# Designing a minibinder for a DUF3006 protein

The target is a DUF3006 domain-containing protein from Cytobacillus.

Target sequence: MNKAVIDRMEEGKAVLLVGDDQVEKIIAAHLLPPDSVEGTWLLITMKEDEITEIIIDHEATKAAKERIKQRQAKLLNRGSRFKQD

Starting minibinder: QIEFQPVGKDTMLAATDDVDILVTGIEPVTENGKNYLLFKILMSVTDEDGEETDYAFKEKVEASPKELERVHYRRANRTVIRRILRQLQ

All structures here are predicted, and each effect comes from comparing computed interface scores rather than from measurement.

## The binder's first strand and pre-helix loop

The first binder mutant is Y55H+V71L+N77A. Y55 and N77 have no lasting contact with the target, while V71 makes a backbone hydrogen bond to target R8. The combination is predicted to improve binding and becomes the incumbent. L71 gives up that bond and lies against target E10, K13 and V15, while H55 and A77 make no steady contact. Leucine's longer reach is a plausible cause, though the three mutations are not separated.

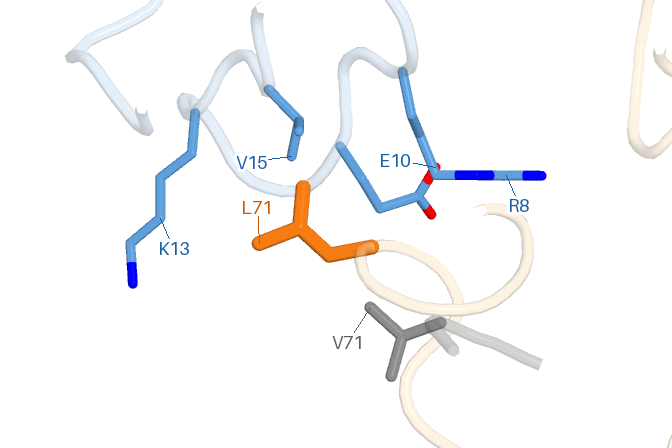
V71L near target R8, E10, K13 and V15, with the old side chain gray, the new one orange and target residues blue. These views use one predicted model apiece and draw its polar contacts as dashes; only those that persist from model to model count as bonds in the text.

F4M replaces a first-strand residue that rests against target Q22 and hydrogen-bonds to it through the backbone. This mutant is inferior by the score. The model cannot place the binder confidently, so there are no new contacts to interpret. Perhaps the rigid ring steadies the strand better than flexible methionine.

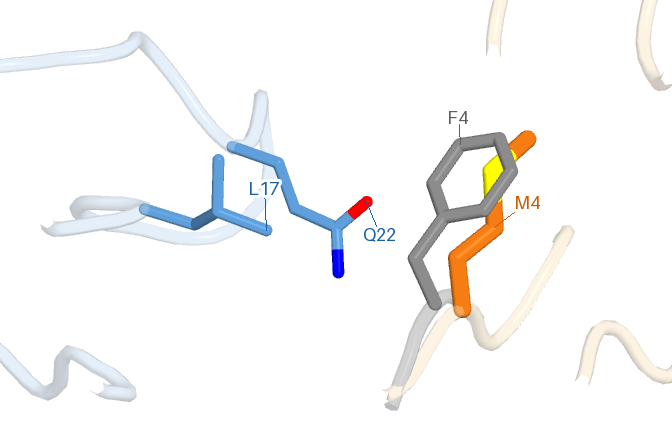
F4M with target L17 and Q22.

## The sheet and its neighboring charges

In L13A+I21V+A56Q, binder L13 lies against I68 and R71 of the target helix, I21 grazes target L75, and A56 has no steady partner. The prediction is impaired binding. A13 loses both contacts, V21 still grazes L75, and Q56 reaches target F82. Alanine is probably too small for position 13, though its effect is not isolated.

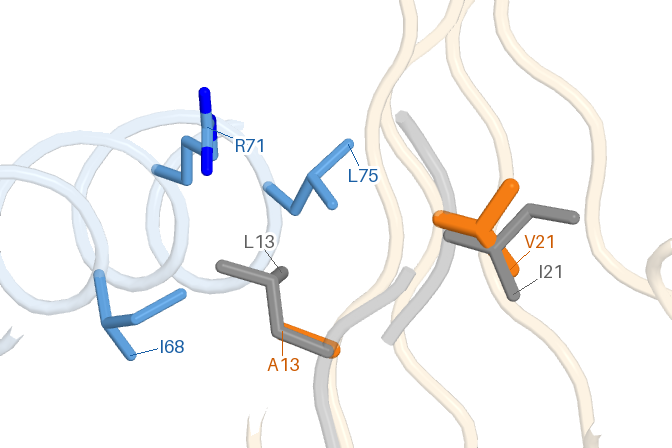
L13A and I21V with target I68, R71 and L75.

L13W+R70Y+R78H revisits that leucine and removes two arginines. Binder R70 contacts target R8 and forms a salt bridge with target E10; binder R78 bridges to target D7 and E24 and touches L17. By the score, the incumbent remains superior. W13 keeps leucine's partners, Y70 touches target R8 and E10 and hydrogen-bonds to E38, and H78 retains only target L17. The lost salt bridges are a likely cost, since neither replacement reliably carries a positive charge.

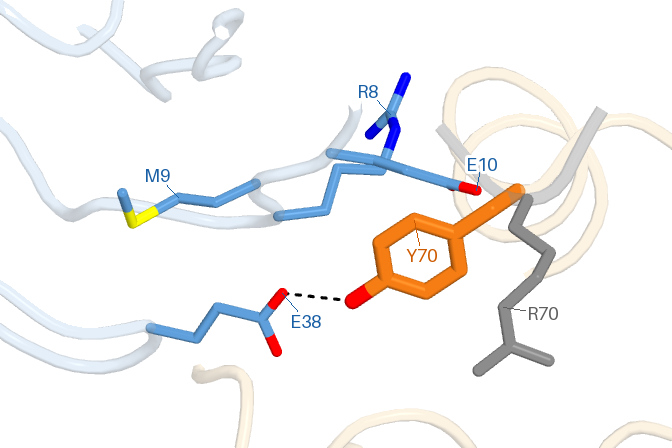
R70Y with target R8, M9, E10 and E38.

Next comes E3R+F4M+D54N. Binder E3 and D54 form salt bridges with target R67 and R78, respectively, and F4 sits against target Q22. Predicted binding is greatly impaired, and no reliable pose emerges. F4M is already unfavorable alone; reversing one charge and neutralizing another opposite target arginines probably adds to the damage.

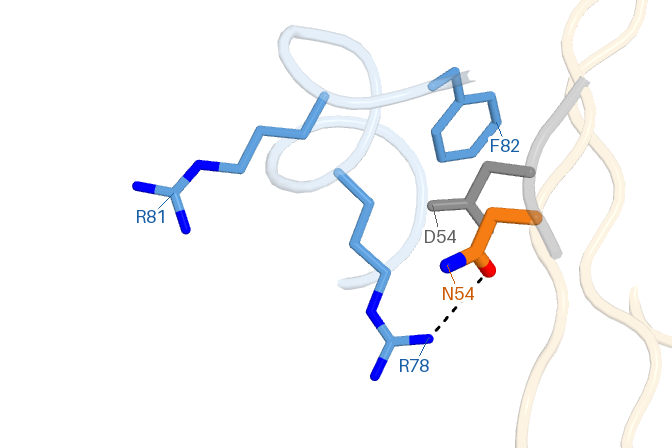
D54N with target R78, R81 and F82.

L13I changes only the shape of the side chain facing target I68 and R71. The score is essentially unchanged, and the incumbent stays. Isoleucine keeps both contacts, and binder A15 now meets target R71. Either branched hydrophobic residue appears to fit.

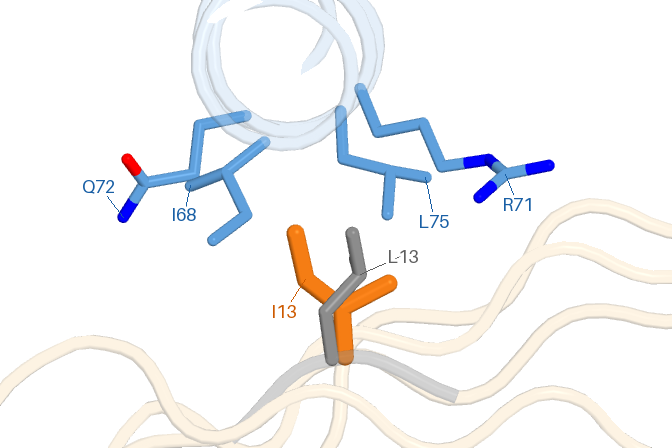
L13I with target I68, R71, Q72 and L75.

In D54E+Y73F+R75D, binder D54 pairs with target R78, Y73 brushes target R8, and R75 forms a salt bridge with target E24. The mutant is predicted to impair binding. E54 keeps its bridge and adds target F82, while F73 has no steady contact. D75 puts a negative charge beside target E24, and this repulsion is the most evident liability of the three.

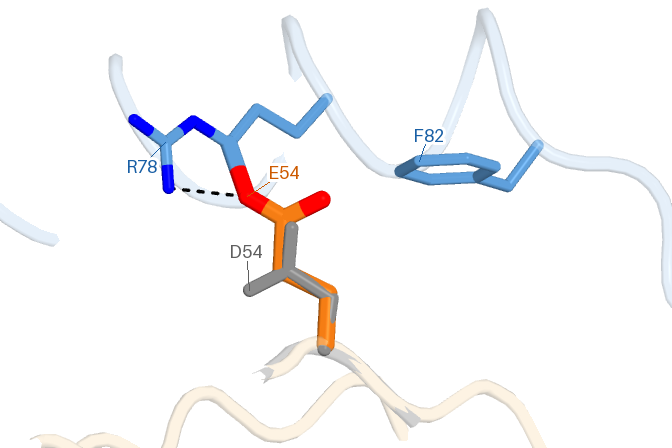
D54E with target R78 and F82, the old binder laid onto the new pose.

## Along the target helix

A15L enlarges a second-strand residue that only just reaches target R71. It proves superior by the score and is carried forward. L15 now lies against that arginine, and binder T16 gains a backbone hydrogen bond to it, although binder F4 and Q5 lose hydrogen bonds elsewhere. Arginine has a hydrocarbon stem beneath its charged tip, which probably offers leucine a useful packing surface.

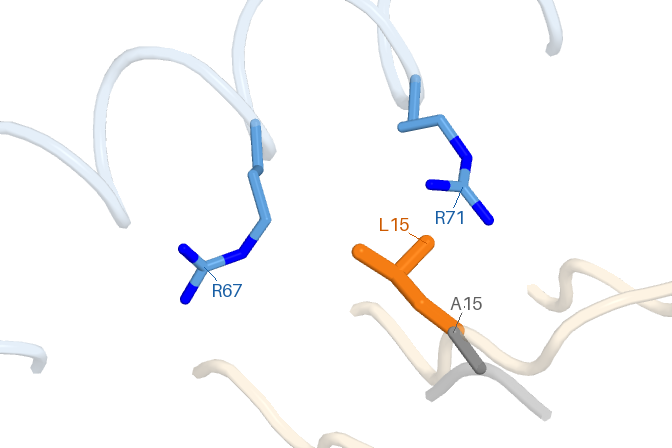
A15L with target R67 and R71.

D20E+L42H alters the binder's D20, which forms a salt bridge with target R71, and L42, which lightly contacts target L75 and L76. Binding is predicted to suffer. E20 preserves the bridge, and H42 hydrogen-bonds to the backbone of target L75. A polar ring may suit these target leucines poorly, though the longer acid could also contribute.

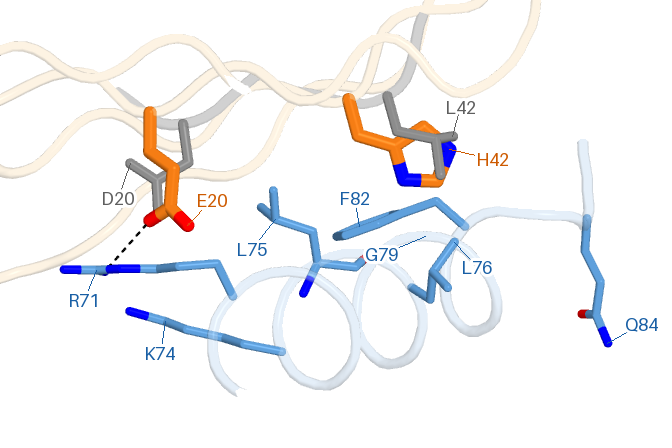
L42H and D20E with target R71, K74, L75, L76, G79, F82 and Q84.

Before E52K+A56E+R75W, binder E52 bridges to target K74 and R78, A56 skims target F82, K83 and Q84, and R75 pairs with target E24. The result is inferior by the score. K52 has no stable contact, E56 only grazes target G79 and F82, and W75 touches target E24 without a charge to offer. Losing charge pairing at both sites is the likely explanation.

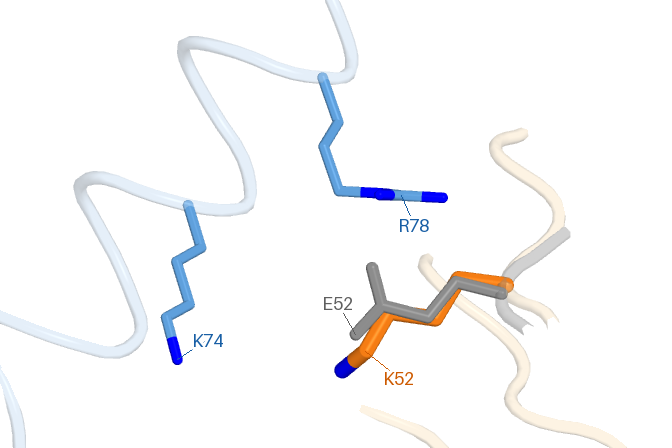
E52K with target K74 and R78.

I2V+L15Q+L42R changes three hydrophobic binder residues. I2 brushes target Q22, L15 covers target R71, and L42 lightly meets target L75 and L76. This mutant is expected to impair binding. V2 behaves much as before, Q15 only skims target R67 and R71, and binder T16 loses its hydrogen bond. R42 touches target L76 and hydrogen-bonds to the backbones of L75 and L76. Those bonds may not repay the lost hydrophobic packing at position 15.

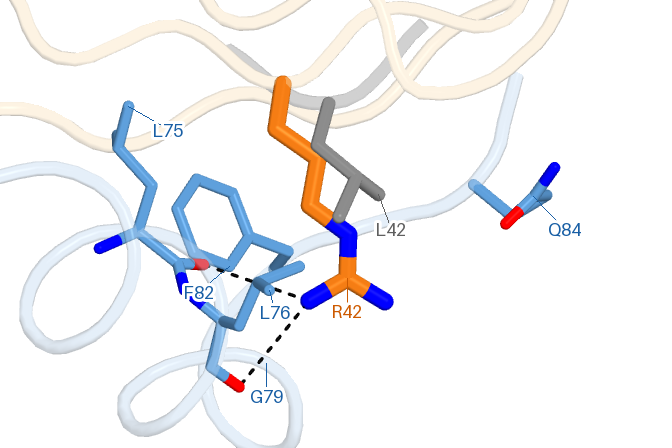
L42R with target L75, L76, G79, F82 and Q84.

## The rim and the loops

I2M+I21Q replaces two binder isoleucines that have only glancing contact with target Q22 and L75, respectively. The score favors the incumbent. Both replacements keep the same faint contacts, so these do not explain the decline.

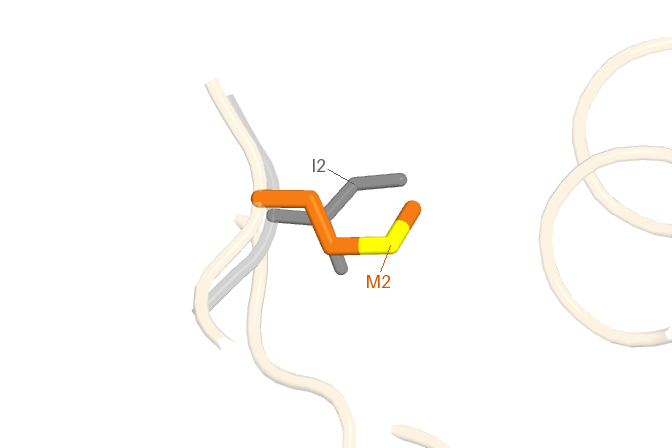
I2M, with no target residue close enough to be drawn.

D10N+L13I changes binder D10, which forms a salt bridge with target R8, and L13, which in this incumbent rests against target I68. Predicted binding improves, and both mutations are kept. N10 hydrogen-bonds to target R8, while I13 reaches target I68, R71 and Q72. L13I alone was neutral earlier, so the gain could come from N10, from the pair, or from isoleucine fitting better now that L15 is present.

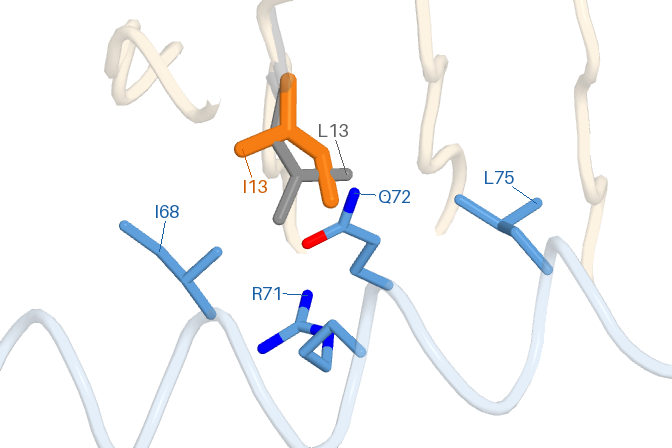
L13I with target I68, R71, Q72 and L75.

In Q1N+T30E+H72R, binder Q1 and T30 lack steady partners, and H72 grazes target I26. The mutant comes out inferior by the score. N1 just reaches target D20, E30 has no lasting contact, and R72 skims target E24 and I26. Elsewhere, binder I13, L71 and Y73 each lose a contact. A small shift in pose may be responsible, but no single mutation can be blamed.

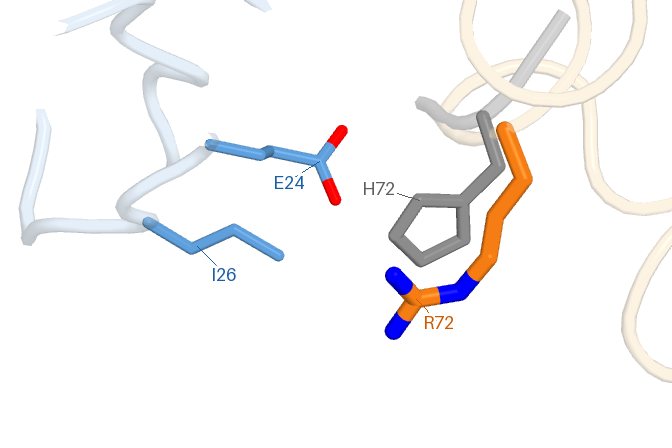
H72R with target E24 and I26.

L71A shortens the binder side chain lying across target E10, K13 and V15. The model predicts impaired binding. A71 makes only a backbone hydrogen bond to target R8, as the original valine did, and binder N10 and R70 lose their hydrogen bonds to that arginine. This single mutation supports the inference that position 71 needs leucine's reach.

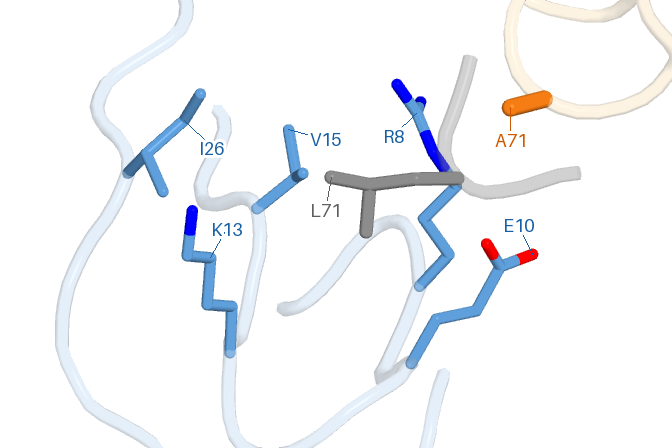
L71A with target R8, E10, K13, V15 and I26.

Q1N+T11G+T79H changes three binder residues with no steady target contact. The combination is superior by the score and becomes the incumbent. N1 brushes target D20, G11 and H79 make no lasting contact, and binder K9 gains a backbone hydrogen bond to target R8. Glycine might let the adjoining loop adjust, but the contacts do not establish a cause.

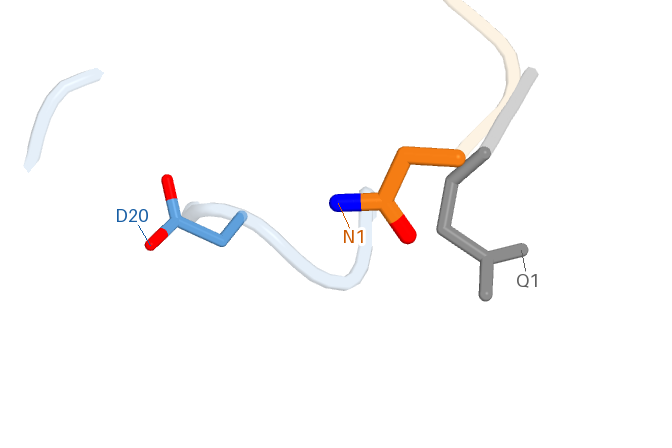
Q1N with target D20.

## The interface as a whole

This last mutant is the best overall, far superior to the start by the score, with a confidently predicted interface. It carries Q1N+D10N+T11G+L13I+A15L+Y55H+V71L+N77A+T79H.

Final sequence: NIEFQPVGKNGMIALTDDVDILVTGIEPVTENGKNYLLFKILMSVTDEDGEETDHAFKEKVEASPKELERLHYRRAARHVIRRILRQLQ

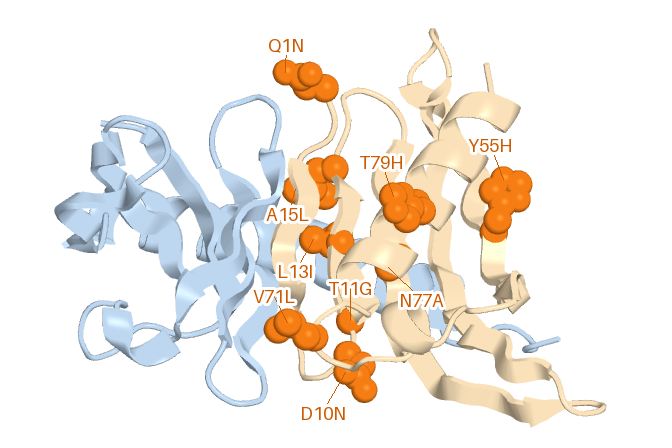
The final complex, with the target pale blue, the binder pale orange and side chains that differ from the start as orange spheres.

The predictions favor branched hydrophobic side chains along the target helix. Binder I13 and L15 cover target R67, I68, R71 and Q72, while binder L22 and L42 meet target L75 and L76. On the target's strands, binder L71 spans E10, K13 and V15. Single mutations give the firmest support, favoring leucine over alanine at binder positions 15 and 71, and phenylalanine over methionine at 4.

The modelled interface also relies on complementary charges. Acids at binder positions 3, 20, 52 and 54 face R67, R71, K74 and R78 of the target helix. Binder arginines 70, 74, 75 and 78 face the target's acidic D7, E10, E11, E24 and E38. Neutral asparagine at binder position 10 appears sufficient for target R8.

The predictions argue against reversing or removing the charges at binder positions 3, 52, 54, 70, 75 and 78, shrinking 13 or 71 to alanine, and placing polar residues at 15 or 42. Most of these cautions come from combined mutations, so they are less certain for any one position.